# Designing a minibinder against the toxin CcdB

The target is the bacterial toxin CcdB: MPQFAVHKNTNAATKAAVPFLLDVQSDLIAELGTRVVVPLYTATAMKGKTLRTLMPTFEIDDKQYVMVTPQLAGIAKRQLGAQVADLSAQRNEIIAALDLLITGI

The starting binder is: SYEEEARKANLEELRELKKQVESDYEEAKKIGGSEEIEELLRNLLRMRKRLTSVIDEVEATGKPVTELVARLRRAVTFLREKLDMLAN

Predicted complex (target, then binder):
């Protein structure tokens, strides 16, 4: 389960607004039974949001999704859906959002 | 030297970020009238003080701070995004 892999959200209650979960956990920390993920919301569910530094937008299969960084959570590995994309090319934006949330300045 | 070029680039950007924060502060004051704007004003003042302190430190030590400048740039950008949202 590589860092920056995008997984399907299997939670029927939330998957319409939150189709994907972005794995942000370091590859160095792979032995745990959990992963730290951030929900990716559809752009429609997040309309009117303009805090792009904290919540960047990414394209997956020609559609836009918003990384809602403040909603990061631990999830059991077995609850992660299939991997559908890889955002490792966008690691700088992802890490910058996490850094803004956690470390400040 | 490469280090001196980095130091000069760092100072140039820090001064530009400080000017942006000062301009954003004046713009936010004109909006006024909400707790969110008052919080933003406090954060802009805190950011100006932080930028001033970092500029003084780089000038005194001569050591570049490229990673810190990148973090400050993101924070200043975030404060601008909040201002734009609240001005709407």
């Amino acid at each position: 389960m590589p860092q920056f892999a995008v997984h399907k959200n299997t939670n029927a209650a939330t998957k319409a607004a939150v189709p994907f979960l972005l794995d942000v956990q370091s590859d160095l920390i792979a032995e745990l039974g959990t992963r730290v993920v951030v929900p990716l919301y559809t752009a429609t569910a997040m309309k009117g949001k303009t805090l792009r530094t904290l919540m960047p937008t990414f394209e997956i299969d020609d559609k836009q999704y918003v990384m809602v960084t403040p909603q990061l959570a631990g999830i059991a590995k077995r609850q992660l859906g299939a991997q559908v994309a890889d955002l490792s090319a966008q690691r700088n934006e992802i890490i910058a959002a996490l850094d803004l949330l956690i470390t400040g300045i | 030297s490469y280090e001196e070029e980095a130091r000069k680039a760092n100072l140039e950007e820090l001064r530009e970020l400080k000017k942006q924060v000062e301009s954003d502060y004046e713009e936010a004051k004109k909006i006024g009238g909400s707790e969110e704007i008052e919080e933003l004003l406090r954060n802009l003042l805190r950011m100006r003080k932080r930028l001033t302190s970092v500029i003084d430190e780089v000038e005194a030590t001569g050591k570049p701070v490229t990673e810190l400048v990148a973090r400050l740039r993101r924070a200043v950008t975030f404060l601008r995004e909040k201002l734009d949202m609240l001005a709407n």

All structures and binding outcomes here are computer predictions, not measurements.

1. What do the binder changes Y2→N, R50→K, A75→R and F78→Y do together? They are predicted to strengthen binding. A75 hardly reaches the target, whereas R75 forms a salt bridge with CcdB's D99, lies against L100, and hydrogen-bonds to T103 and the backbone of D99 and G104. A long, positive side chain suits this acidic spot and probably helps, though no change is tested alone. Y78 keeps the old ring's contacts with target leucines, K50 still meets the target's I105, and N2 makes no lasting contact. This design becomes the parent, the best so far and the base for further changes.

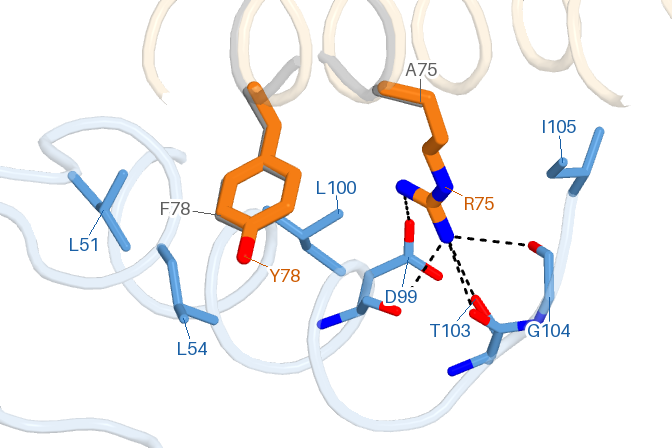
F78→Y and A75→R near target L51, L54, D99, L100 and T103, with old side chains gray, new ones orange and target residues blue. In every panel, a dashed line is a polar contact in that particular model; some don't hold up in repeat predictions, and the text doesn't count them.

2. How does the parent respond to R74→V and E81→H? The variant is far less likely to bind, by the model, and cannot be placed reliably on CcdB. In the parent, R74 pairs with the target's D99, while E81 hydrogen-bonds to target T53 and the backbone of R52 and T53. Histidine may be a poor substitute for a carboxylate against that loop. The parent stays.

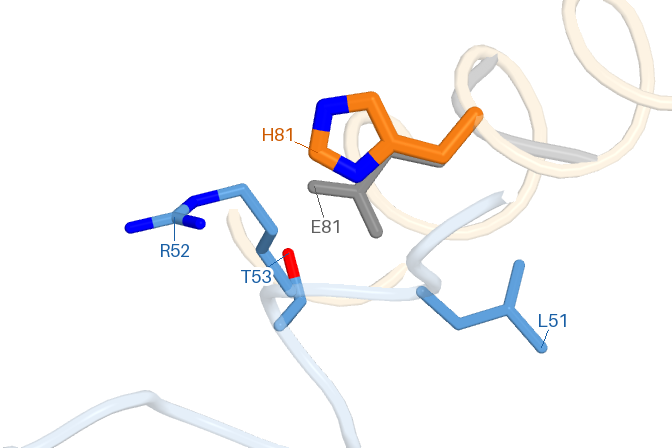
E81→H laid onto the parent's pose, beside target L51, R52 and T53.

3. What about R75→K, E81→A, K82→R and M85→R? This set underperforms badly in silico, with no dependable bound structure. Lysine keeps the charge of R75 but lacks its broad hydrogen-bonding head, and alanine cannot make the side-chain bonds of E81. Both polar attachments are plausibly disturbed at once.

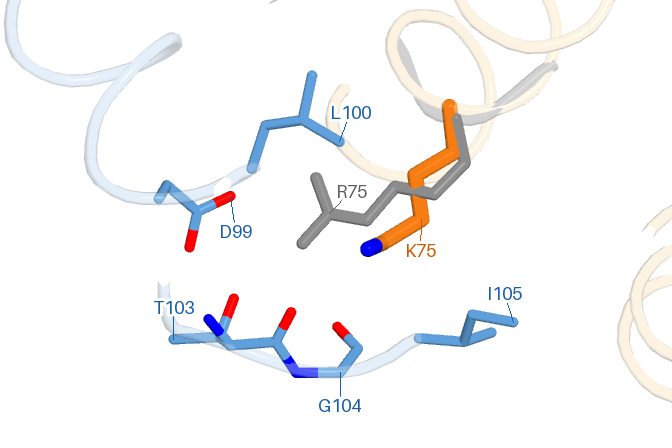
R75→K overlaid on the parent's pose, with target D99, L100, T103 and G104.

4. Where do K50→R, R71→K and R75→A lead? The result is expected to be a weaker binder. A75 gives up the arginine's polar network, and K71 only grazes the target's D99, where R71 has a salt bridge as well as a hydrogen bond to target T103. Positive charge alone seems insufficient at 71, although the loss at 75 clouds that reading.

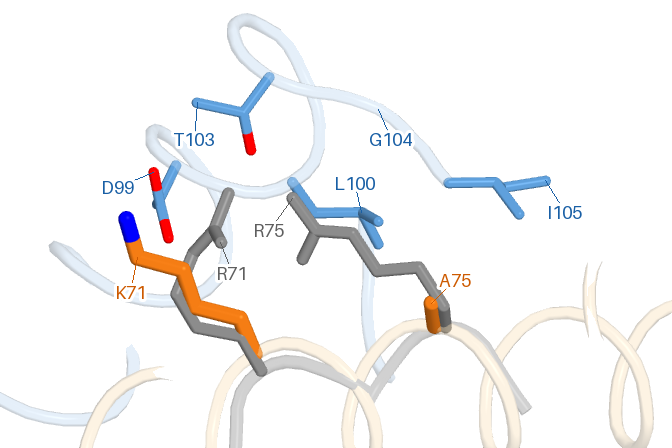
R75→A and R71→K beside target D99, L100, T103 and I105.

5. What follows from E16→R and R74→F? The pair is predicted to strengthen binding greatly. Position 74 loses its salt bridge to the target's D99, but the new ring keeps contact with target A96 and adds T53 and L100. The binder's T77 and Y78 also settle against T53. Since residue 16 has no stable target contact, the likely cause is phenylalanine covering a largely nonpolar patch while R71 and R75 still serve D99. Both changes enter the parent.

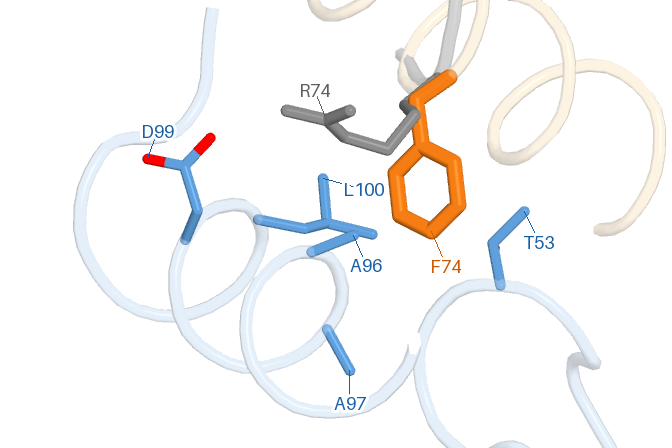
R74→F among target T53, A96, A97, D99 and L100.

6. How do R75→M and K82→W fare? They are predicted to destabilize the complex severely, leaving its arrangement uncertain. Methionine is long but cannot replace the salt bridge and hydrogen bonds of R75 around the target's D99. Tryptophan might also crowd target L51, where K82 rests.

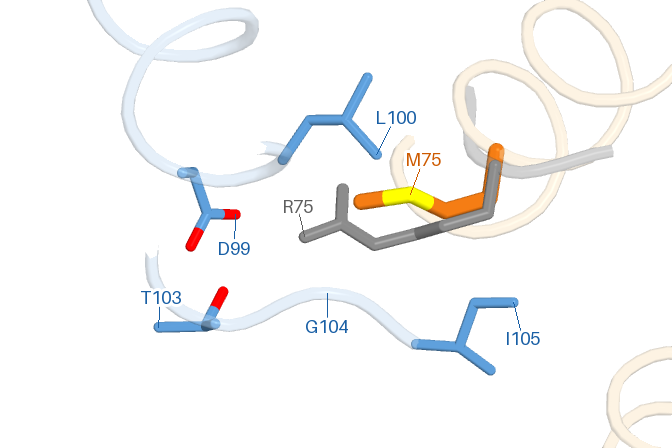
R75→M with target D99, L100, T103 and G104.

7. What happens with K50→M and R75→A? Predicted binding is much weaker. M50 touches the target's I105 as lysine does, so suspicion falls on A75, which loses the bonds to target D99, T103 and G104. The binder's R71 also leaves D99 for I105. Extra contact at the target's tail apparently does not compensate for abandoning the aspartate.

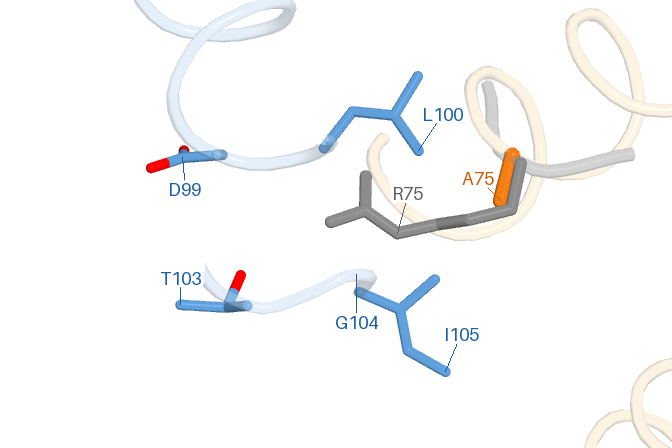
R75→A near target D99, T103, G104 and I105.

8. What if N43→Q, M47→F, F74→Y and E81→K come together? By the model, binding becomes far less likely, and no clear placement emerges. E81→K is a natural suspect, since it offers a positive hydrogen-bond donor where the target's R52 and T53 had a negative acceptor. The added hydroxyl at 74 and the changes near target I105 cannot be judged separately.

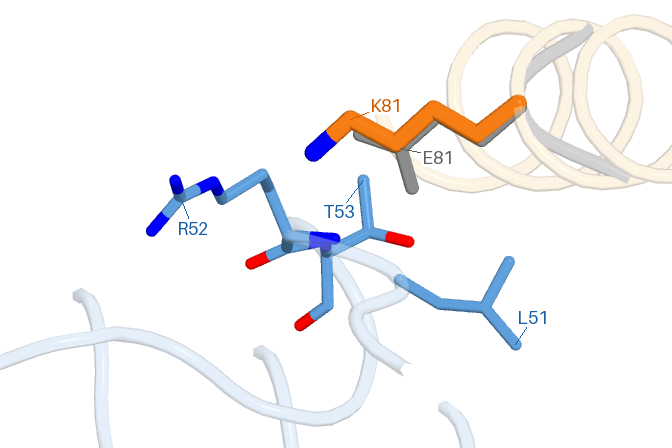
E81→K superimposed on the parent's pose, by target L51, R52 and T53.

9. How does a design with M47→V, Y78→I and K82→M compare? It falls far short of the parent in silico, without a trustworthy bound structure. The parent's Y78 spans the target's L51, T53, L54 and L100. Isoleucine is hydrophobic too, but may be too short to bridge them, and valine may similarly lack the reach of M47 toward target I105.

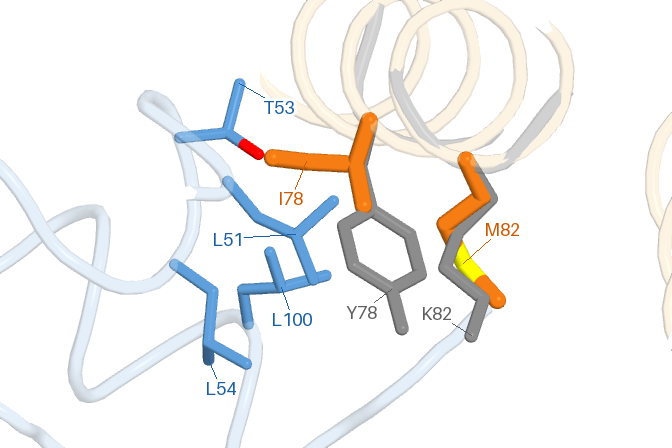
Y78→I and K82→M laid onto the parent's pose, with target L51, T53, L54 and L100.

10. What is the effect of K50→T, R71→K, E81→D and K82→R? The variant is expected to be a far weaker binder, and its position on CcdB is unresolved. The changes at 71, 81 and 82 preserve charge but alter length or shape. This suggests that geometry matters where R71 meets target D99 and E81 meets target T53, though T50 may share the blame.

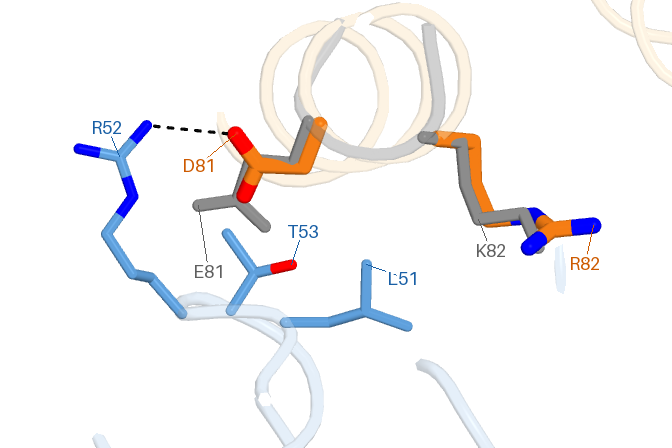
E81→D and K82→R next to target L51, R52 and T53.

11. What comes of R46→K, M47→Y and M85→L? They are predicted to stabilize the complex. L85 keeps methionine's contact with the target's L51 and adds K49, plausibly giving a snugger nonpolar fit. K46 and Y47 have less target contact than the residues they replace. Meanwhile, the binder's R71 and R75 both come against target I105, R71 loses its bond to T103, and R75 now bonds to the backbone of T103 instead of G104. The contacts single out no cause, and all three changes pass into the parent.

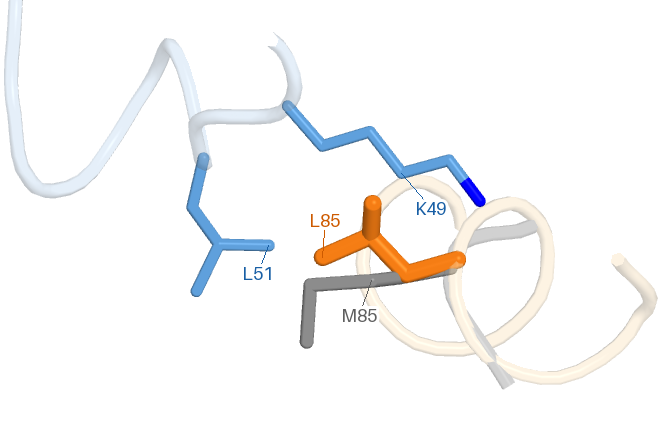
M85→L beside target K49 and L51.

12. How do L72→M, R75→K, E81→I and N88→E affect this parent? They make it much less likely to bind, by the model, which finds no convincing arrangement. Isoleucine cannot supply the hydrogen bonds of E81 to the target's R52 and T53, and lysine probably reproduces only part of the R75 network. As in trial 3, the two effects cannot be separated.

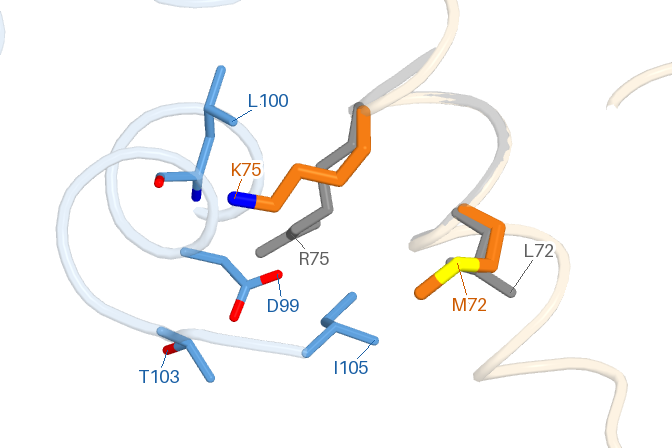
R75→K and L72→M overlaid on the parent's pose, near target D99, L100, T103 and I105.

13. What do F74→L, K82→R and L85→W bring? The design underperforms the parent in silico. L74 touches the same target residues as phenylalanine, T53, A96 and L100, and R82 stays on target L51. W85 even adds contact with target T50 and a backbone hydrogen bond to K49. The contacts do not explain the decline, though leucine may fill the patch less fully than a ring.

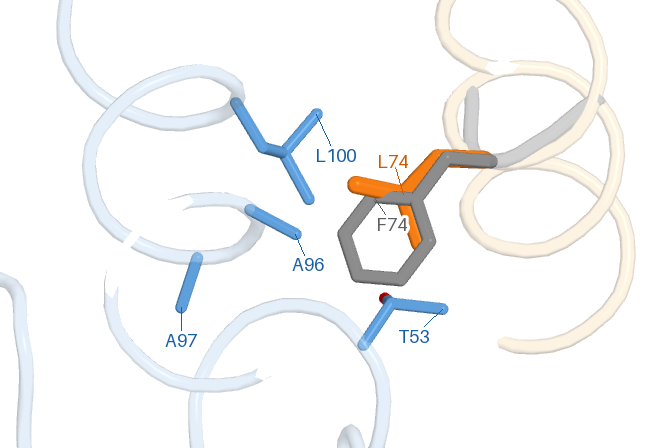
F74→L among target T53, A96, A97 and L100.

14. Where does pairing R71→Q with E81→K leave the design? It is predicted to weaken binding sharply, and no reliable complex results. Neutral glutamine cannot form the salt bridge from R71 to the target's D99, while lysine reverses the charge facing the backbone of target R52 and T53. Either loss could matter.

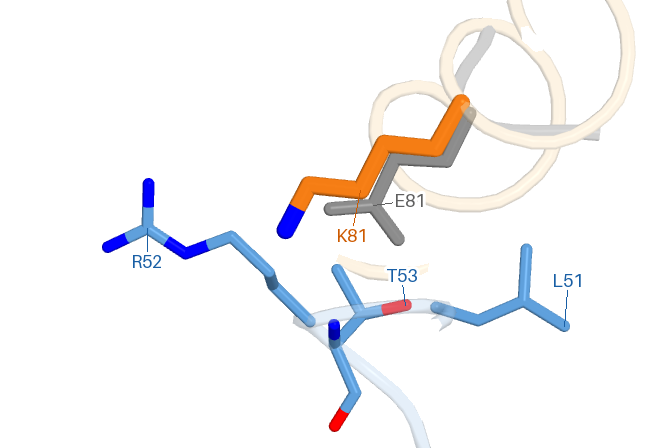
E81→K placed on the parent's pose, with target L51, R52 and T53.

15. What about E81→D with L85→F? The expected result is a much weaker binder. D81 still hydrogen-bonds to the target's T53, but loses the bond to the R52 backbone and the close fit along L51, R52 and T53. The binder's Y78 also slips off T53. Because F85 retains leucine's partners, the likelier explanation is that aspartate, one carbon shorter than glutamate, cannot engage the whole loop.

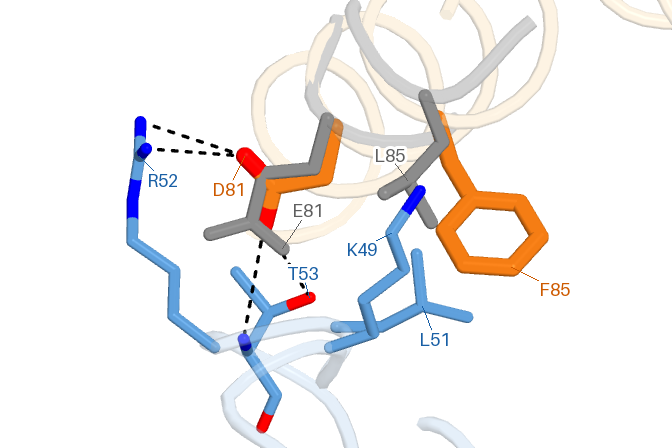
E81→D and L85→F alongside target K49, L51, R52 and T53.

16. How does the complex respond to K50→D, R75→F, Y78→L and N88→Q? These changes are predicted to destabilize it greatly, and the binder's placement is uncertain. Phenylalanine at 75 offers the target's D99 neither a charge nor a hydrogen bond, and leucine at 78 probably covers less of target L54 and L100. D50 might also be repelled by the terminal carboxylate of target I105.

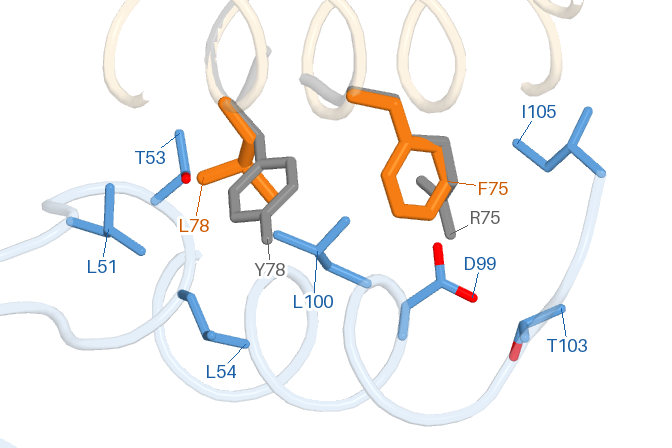
R75→F and Y78→L laid onto the parent's pose, with target T53, L54, D99, L100 and I105.

17. What happens when R71→F accompanies K82→R? The variant underperforms by a wide margin in silico. R82 keeps the contact with the target's L51, but F71 merely brushes D99, where arginine forms a salt bridge. The unchanged R75 also loses its hydrogen bonds to the target backbone, which suggests that R71 helps hold its neighbor in position.

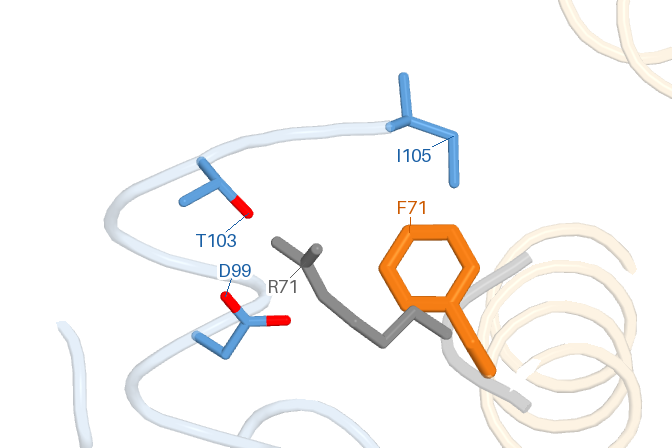
R71→F near target D99, T103 and I105.

18. How do Y47→N and R75→Q turn out? The model makes this design far less likely to bind. N47 and Q75 both lie against the target's I105, and Q75 bonds to the backbone of G104, but the arginine's contacts with target D99 and L100 are gone. A neutral hydrogen-bond donor appears not to be enough at 75.

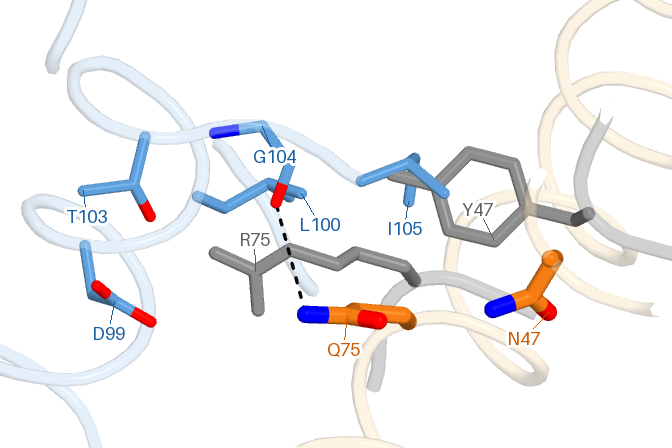
R75→Q and Y47→N with target D99, L100, G104 and I105.

19. What results from F74→R and R75→S? Binding is predicted to weaken greatly. R74 regains its salt bridge to the target's D99 but gives up the ring's contacts with T53 and L100. S75 reaches only the backbone of target I105, and new bonds from the binder's Y47 to the target's tail do not rescue the design. An arginine at 74 seemingly cannot replace the combination of F74 and R75.

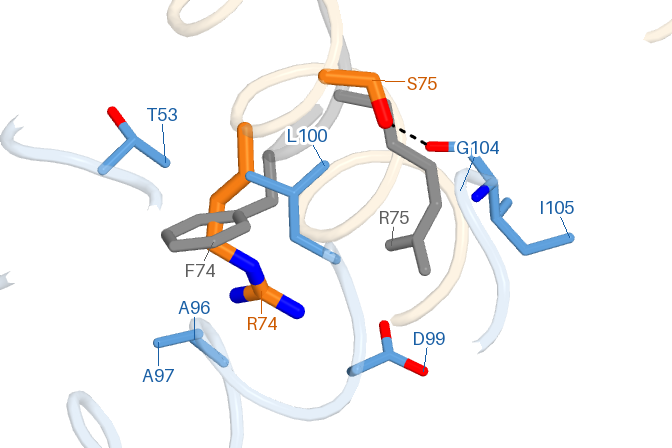
R75→S and F74→R among target T53, A96, D99, L100 and I105.

The best design is the parent made in trial 11, which is expected to be a far stronger binder than the start and has a confidently modelled interface. It carries Y2→N, E16→R, R46→K, M47→Y, R50→K, R74→F, A75→R, F78→Y and M85→L.

Its sequence is: SNEEEARKANLEELRRLKKQVESDYEEAKKIGGSEEIEELLRNLLKYRKKLTSVIDEVEATGKPVTELVARLRFRVTYLREKLDLLAN

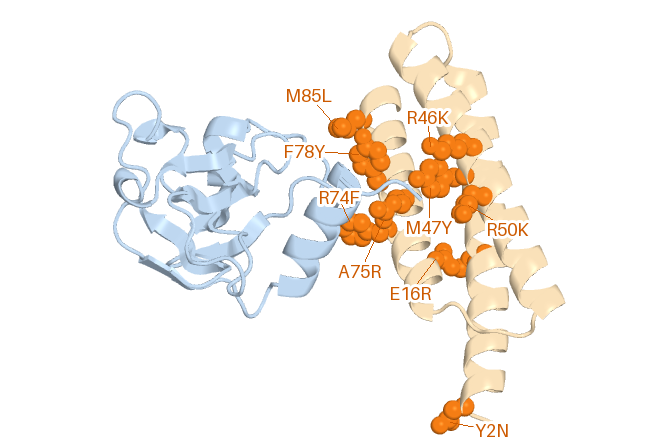
The whole final complex, with the target pale blue, the binder pale orange and side chains that differ from the start as orange spheres.

What, then, does CcdB want from a binder? The predictions favor an interface carried by the binder's third helix, with a nonpolar center between polar anchors. On one side, arginines at 71 and 75 pair with the target's D99, and R75 also bonds to the target backbone. On the other, glutamate at 81 has the charge and length to engage the loop at target R52 and T53. Between them, the aromatic F74 and Y78 cover target T53, L54, A96 and L100. At the edges, leucine at 85 rests on target K49 and L51, while the binder's K50, L68 and L72 surround target I105.

The predictions argue against replacing R71, R75 or E81, even with residues of the same charge, against shrinking the rings at 74 and 78, and against trading bonds to the target's D99 for contacts with its tail. Because every trial combines changes, these preferences are inferred from recurring patterns.